POP8 from the yeast Kluyveromyces is a protein subunit of the RNA-processing enzymes ribonuclease P and ribonuclease MRP. The site considered here spanned helices and neighboring loops, mixing exposed hydrophobic side chains with acidic ones.

Target sequence: MGKRFHEWYYFKVHATSQDLEKDEETKLDKITWLQIINSALKRSHGVFGEAIEYDILHNDGLDSIIKVNYIDRQVFSTAMTSYISSDELVGVPLVFMIEQQQGKLSDITVPDEDLLWFKKLVEFEEKEIVD

Starting minibinder, 73 residues: QSIEEELKQILLEIMKQALKIRKAAGKPGSPEYYLATAIYRYSLDNLIALANEDGDESIEEYLDELNDDDDDQ

Folding the sequences together gives this model.
Amino acid sequence: MGKRFHEWYYFKVHATSQDLEKDEETKLDKITWLQIINSALKRSHGVFGEAIEYDILHNDGLDSIIKVNYIDRQVFSTAMTSYISSDELVGVPLVFMIEQQQGKLSDITVPDEDLLWFKKLVEFEEKEIVD
Amino acid sequence: QSIEEELKQILLEIMKQALKIRKAAGKPGSPEYYLATAIYRYSLDNLIALANEDGDESIEEYLDELNDDDDDQ
């Protein structure tokens, strides 16, 4: 009875302009991901969307790993998959796909070249949850 | 000095206090938890807008410091 309840949910989100050449030229930094997610939540859910906690655990290029509270998982998913970004942010409109969603971060799959940092990220996240 | 710098510092302090209140509320889904998150988010959006107007690239550093500080106090 002394264990904490796990309340997090994890998404691997992929952005695309639907044009492979433009996608290869496009990299989204953390601040751009914040602007995108904040806008998606607000557009989809209004003022309530601004109340949805999330954390960007990792971002590289057009991919990100995002943590939300389990109770807000559907609100987040709907916001991201229904959103089209303004071309003013990166010069081209982007759409977003949820490639994976998991109740445990360790269940997200990453390419082999990412395994070392990903294992460290999982170890850090699981340590935060246990205590 | 400048008004913009003062506003950035006020927004950062509001964000810090919102994170402390959210942590104290403790339970996701409670009204206090959602309200604290919304206050944080509104302040963050304005901070990003101010930084973008100025070409200020230090905002990630500010955000990293907020995450570190909420464990110390």

All structures and outcomes were computed rather than measured, so every binding effect is a prediction.

The binder's second helix supplied most of the starting interface, lying across target Asn38 and the target stretch from Phe48 to Tyr54. Its first helix reached target Glu53, and its third covered target Ile31. Each mutant was built on the running best, initially the starting design. Below, residues belong to the binder unless marked as the target's.

## Mutant 1

The predicted affinity of the Arg22Asn/Tyr34Ile/Arg41His mutant fell sharply, and it could not be placed reliably on the target. Previously, Arg22 had formed a salt bridge with target Glu53, Tyr34 had hydrogen-bonded to target Asp72, and Arg41 to the backbone of target Ile52. Shorter side chains may have missed these partners, but their individual effects could not be separated.

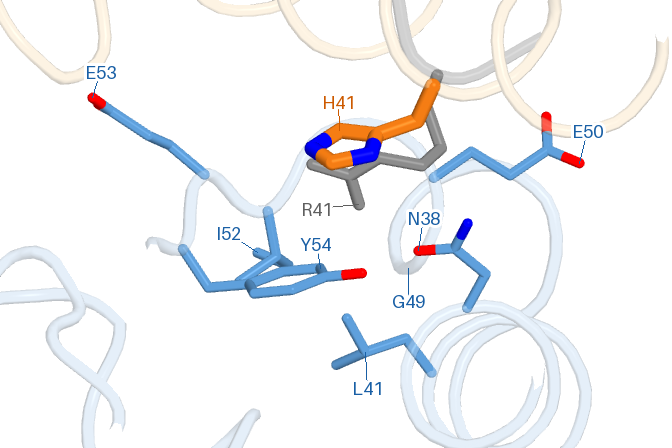
Arg41His is laid onto the earlier pose near target Asn38, Glu50, Ile52 and Tyr54, with the old side chain gray, the new one orange and target residues blue. Each close-up shows one of several predicted models, with close polar atoms joined by dashes; the text follows the consensus of the predictions, so the two can differ.

## Mutant 2

With Ile59Leu/Glu60Asp/Leu63Val in place, the target was predicted to be engaged less well than by the running best. On the third helix, Leu59 still rested against target Ile31, but Asp60 only grazed it, and Val63 lost leucine's faint contact with target Ile31 and Leu34. Thinner coverage of this hydrophobic patch was a possible cause.

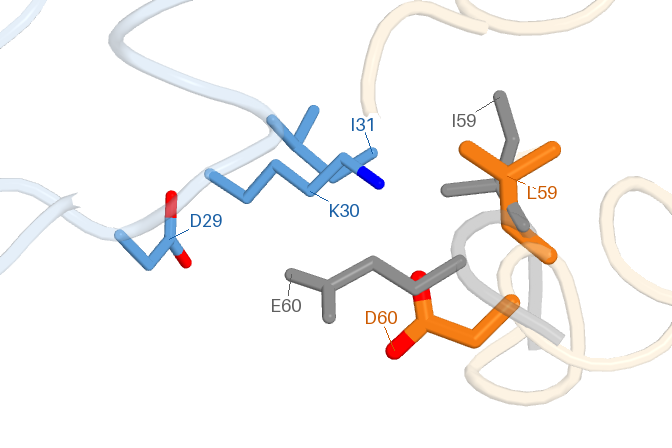
Glu60Asp and Ile59Leu are shown with target Asp29, Lys30 and Ile31.

## Mutant 3

Relative to the running best, Tyr42Arg made a better predicted binder. Tyr42, on the second helix, had made no lasting contact, whereas arginine formed a salt bridge with target Glu50. A long, positive side chain apparently put an idle position to use against the acidic surface. This mutant became the running best.

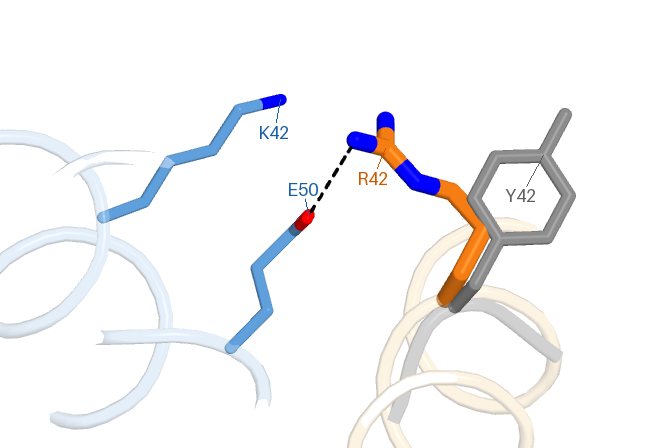
Tyr42Arg is shown with target Lys42 and Glu50.

## Mutant 4

With Tyr34Arg, the binder was expected to hold the target far more loosely. Tyrosine had lain against target Phe48 and Ala51 while hydrogen-bonding to target Asp72. Arginine might seem suited to a nearby aspartate, but no dependable bound structure emerged to explain the loss.

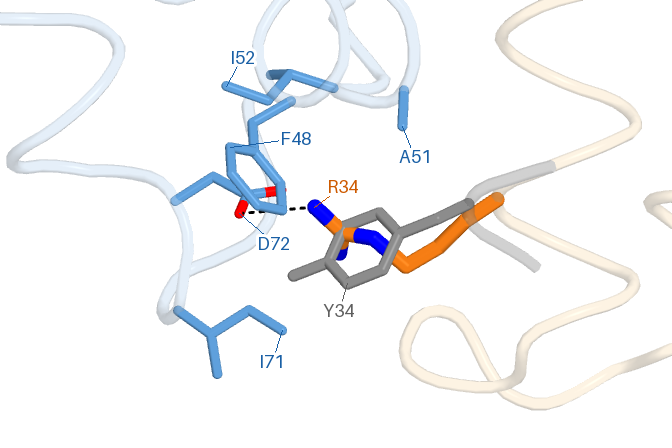
Tyr34Arg is shown with target Phe48, Ala51 and Asp72.

## Mutant 5

The computed effect of Ser43His/Asn52Leu/Ile59Leu was a large reduction in target engagement. Locally, little changed: position 43 stayed out of steady contact, 52 still brushed target Gln35, and 59 still met target Ile31. Elsewhere, Thr37 lost its packing against target Ile52, and Glu60 no longer sat near the like-charged target Asp29. These shifts did not readily explain so large a drop.

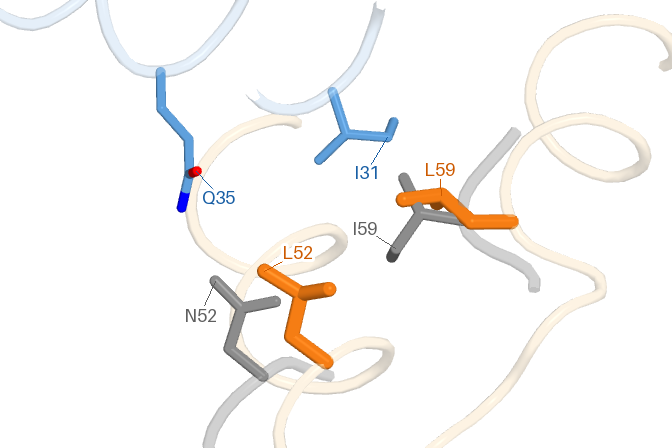
Ile59Leu and Asn52Leu are shown with target Ile31 and Gln35.

## Mutant 6

The Asp45Asn mutant's modeled affinity decreased greatly. Asp45, on the second helix, had hydrogen-bonded to target Asn38 while lying near the negative charge of target Glu50. A neutral amide could in principle keep the bond and relieve the repulsion, yet the binder's placement became uncertain, leaving the loss unexplained.

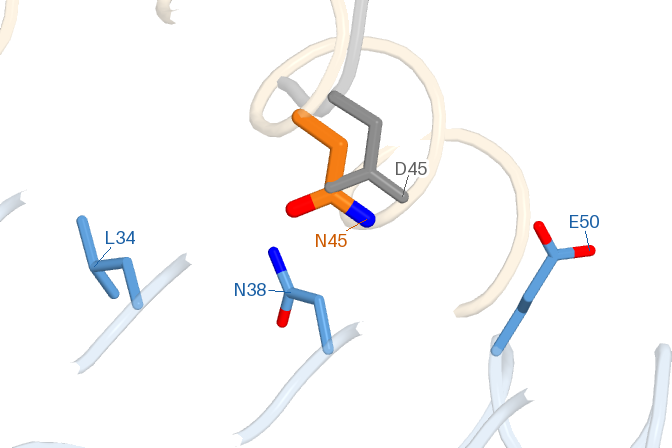
Asp45Asn is laid onto the earlier pose beside target Leu34, Asn38 and Glu50.

## Mutant 7

With Ala38Ile in place, predicted engagement was worse than for the running best. The larger side chain kept alanine's contact with target Ala51 and added target Glu50. However, Tyr34, a helical turn away, lost target Phe48 and Asp72, and Thr37 lost target Ile52. The added bulk seemed to cost its neighbors more than it contributed.

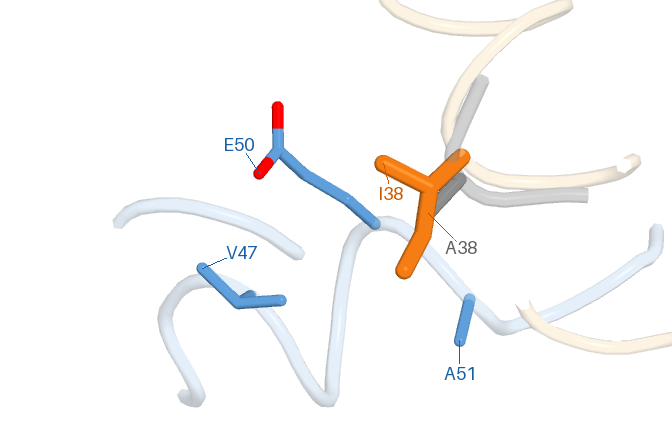
Ala38Ile is shown with target Val47, Glu50 and Ala51.

## Mutant 8

Compared with the running best, Arg22Lys made a much poorer binder in the prediction. Lysine preserved both the packing and the salt bridge with target Glu53. Meanwhile, Arg41 gained a hydrogen bond to the backbone of target Gly49, and Thr37 lost target Ile52. Charge alone appeared insufficient; arginine's broad guanidinium group may have met the carboxylate with better geometry.

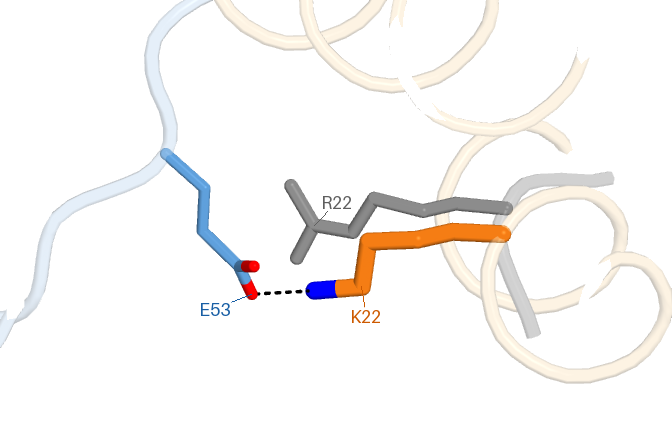
Arg22Lys is shown with target Glu53.

## Mutant 9

Leu44Asn was predicted to loosen binding greatly, and no trustworthy arrangement of the complex was found. Leu44 had only skimmed target Asn38, so direct contacts explained little. Asparagine is polar and a poor helix former, and may have unsettled the second helix.

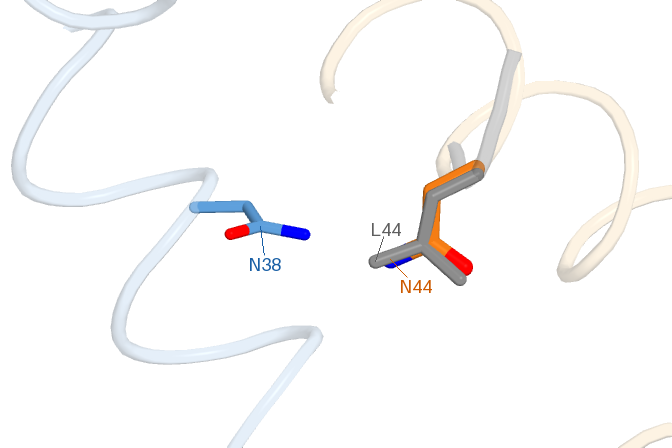
Leu44Asn is laid onto the earlier pose beside target Asn38.

## Mutant 10

The effect of Arg22His/Tyr34Gly/Arg41Leu was a steep fall in predicted engagement, with no well-defined complex. The original side chains had bonded to target Glu53, Asp72, Asn38 and the Ile52 backbone. Losing those groups and placing a flexible glycine in a helix could both have mattered, although no substitution was isolated.

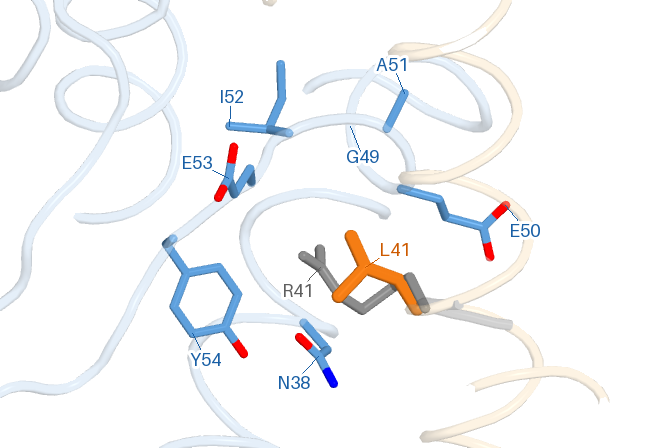
Arg41Leu is laid onto the earlier pose near target Asn38, Glu50, Ile52 and Tyr54.

## Mutant 11

The Ile59Phe mutant's computed affinity decreased. Both side chains lay against target Ile31, so the difference was not a missing partner. A rigid aromatic ring perhaps fitted this space less comfortably than an aliphatic chain.

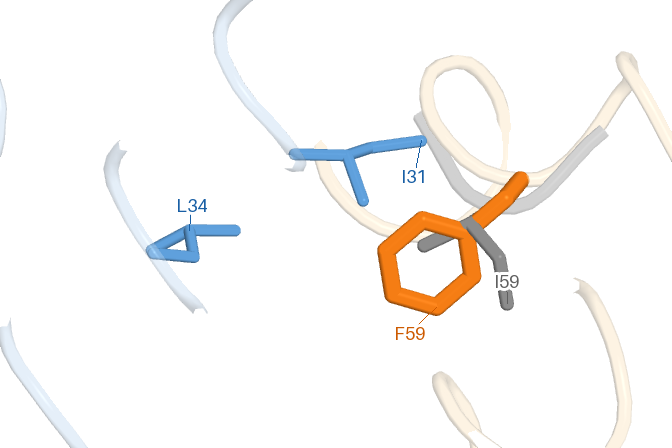
Ile59Phe is shown with target Ile31 and Leu34.

## Mutant 12

With Tyr34Arg/Ala38Ile/Asp45Asn in place, the target was predicted to be engaged better than by the running best. Arg34 retained the packing against target Phe48 and Ala51, formed a salt bridge with target Asp72, and hydrogen-bonded to the backbone of target Ala51. Ile38 added contact with target Glu50. Asn45 kept the hydrogen bond to target Asn38 without repelling target Glu50, although Thr37 lost target Ile52.

Each substitution alone had lowered predicted binding on this same background, so the gain belonged to the combination. Possibly flexible arginine accommodated the neighboring isoleucine where tyrosine could not. All three were carried forward with Arg42 as the new running best.

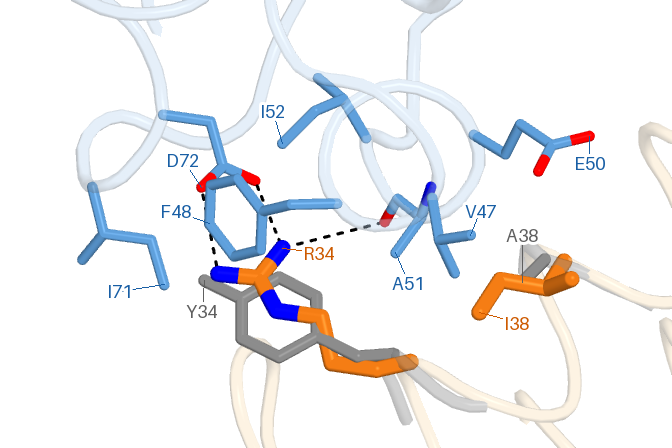
Tyr34Arg and Ala38Ile are shown with target Phe48, Glu50, Ala51 and Asp72.

## Mutant 13

Relative to the running best, Ile59Leu gave a roughly equivalent predicted binder and was not kept. Leucine, similar in size and hydrophobicity, covered target Ile31 as isoleucine had. This suggested that its companion substitutions caused the losses in mutants 2 and 5, although those had different backgrounds.

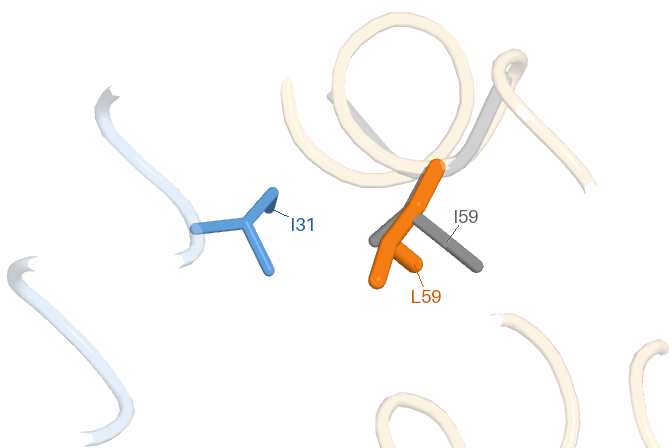
Ile59Leu is shown with target Ile31.

## Mutant 14

On this running best, Arg22Lys was expected to make binding far looser. Lysine kept the salt bridge with target Glu53 but no longer packed against it, and Arg34 lost contact with target Phe48. As in mutant 8, the position seemed to need arginine's shape as well as its charge.

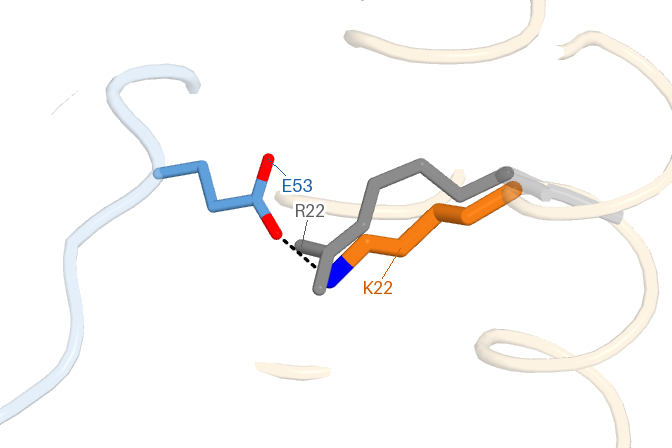
Arg22Lys is shown beside target Glu53.

## Mutant 15

The modeled effect of Lys27Gly was greatly reduced engagement. Lys27, in the loop between the first two helices, had made only glancing contact with target Phe5, and glycine made no steady contact. That small change hardly explained the outcome; a more flexible loop may have positioned the helices less securely.

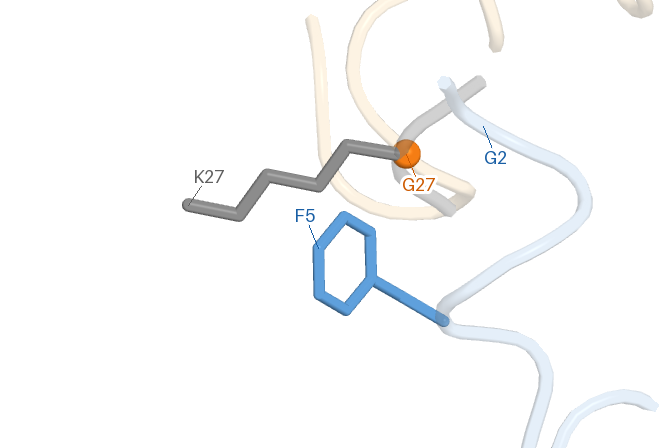
Lys27Gly is shown with target Gly2 and Phe5.

## Mutant 16

The Pro28Val mutant's predicted affinity was about maintained. In the same loop, proline had touched target Phe5, His6 and Asn69; valine kept the last and exchanged the others for target Ile71. One small nonpolar contact surface apparently compensated for another, and the running best retained proline.

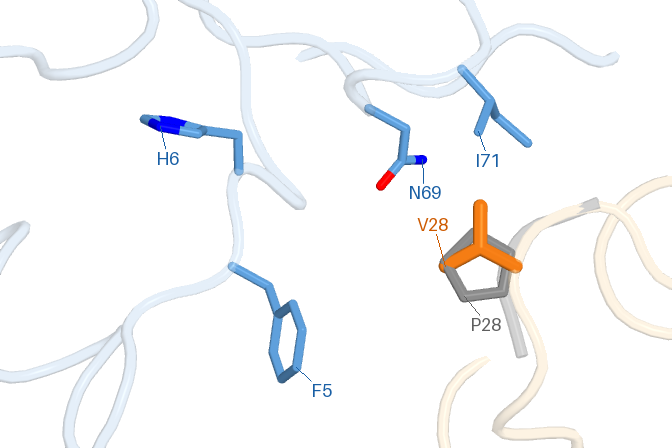
Pro28Val is shown with target Phe5, His6, Asn69 and Ile71.

## Mutant 17

With Arg34Gln in place, computed engagement was far worse than for the running best. Glutamine still touched target Ala51 but lost the hydrogen bond to its backbone, the packing against target Phe48 and the salt bridge with target Asp72. Glu60 also lost contact with target Lys30. The shorter, neutral side chain seemingly could not span both the hydrophobic and the acidic partners.

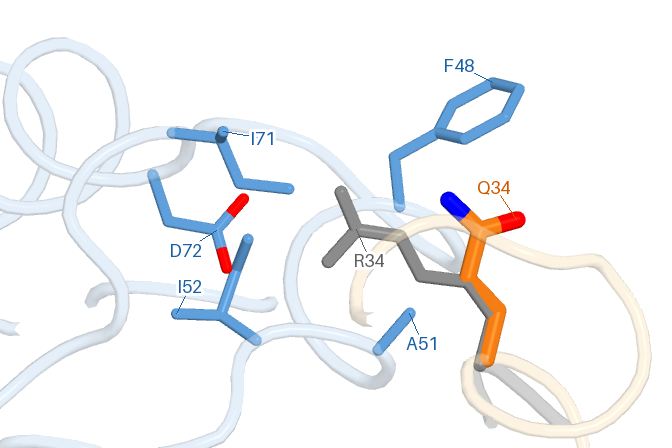
Arg34Gln is shown with target Phe48, Ala51 and Asp72.

## Mutant 18

Against the running best, Ile59Tyr made a much poorer predicted binder, whose position on the target was unresolved. Isoleucine had rested on target Ile31. Together with the leucine and phenylalanine results, this suggested that aromatic bulk fitted poorly here, with the hydroxyl perhaps adding a penalty.

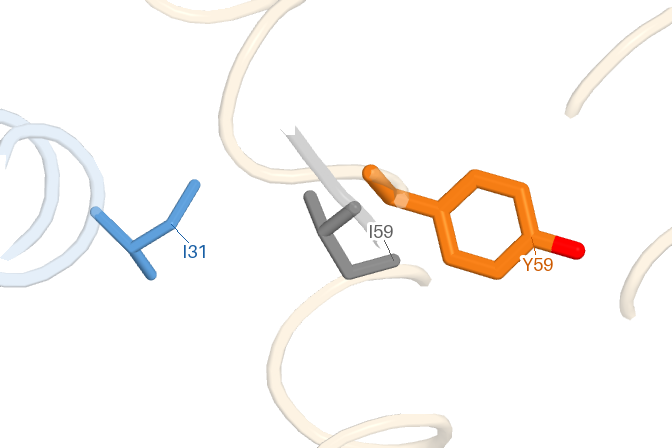
Ile59Tyr is laid onto the earlier pose beside target Ile31.

## What the predictions favored

The overall best was mutant 12, carrying Tyr34Arg/Ala38Ile/Tyr42Arg/Asp45Asn. It was predicted to bind far better than the starting design, with a confidently modeled interface.

Final sequence: QSIEEELKQILLEIMKQALKIRKAAGKPGSPEYRLATIIYRRSLNNLIALANEDGDESIEEYLDELNDDDDDQ

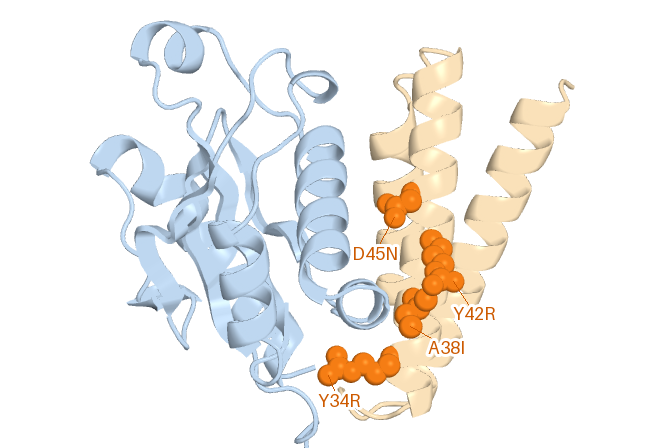
The final complex shows the target in pale blue and the binder in pale orange, with the side chains changed by Tyr34Arg/Ala38Ile/Tyr42Arg/Asp45Asn as orange spheres.

The predictions favored arginines facing the target's acidic residues: Arg22 for target Glu53, Arg42 for target Glu50, and Arg34 for target Asp72. Arg34 was favored only when introduced with hydrophobic Ile38 and the neutral amide Asn45. Arg41 bonded to target Asn38 and the Ile52 backbone, although it was never changed alone. Tyr33 and Thr37 around target Glu53, and Ile48 on target Ile31 and Gln35, also supported the interface but went untested.

Against target Ile31, position 59 suited isoleucine or leucine, and loop position 28 accepted proline or valine. The predictions argued against lysine at 22, glutamine at 34 and aromatic rings at 59. They also disfavored glycine at 27 and asparagine at 44, even though the side chains these replaced had scarcely reached the target.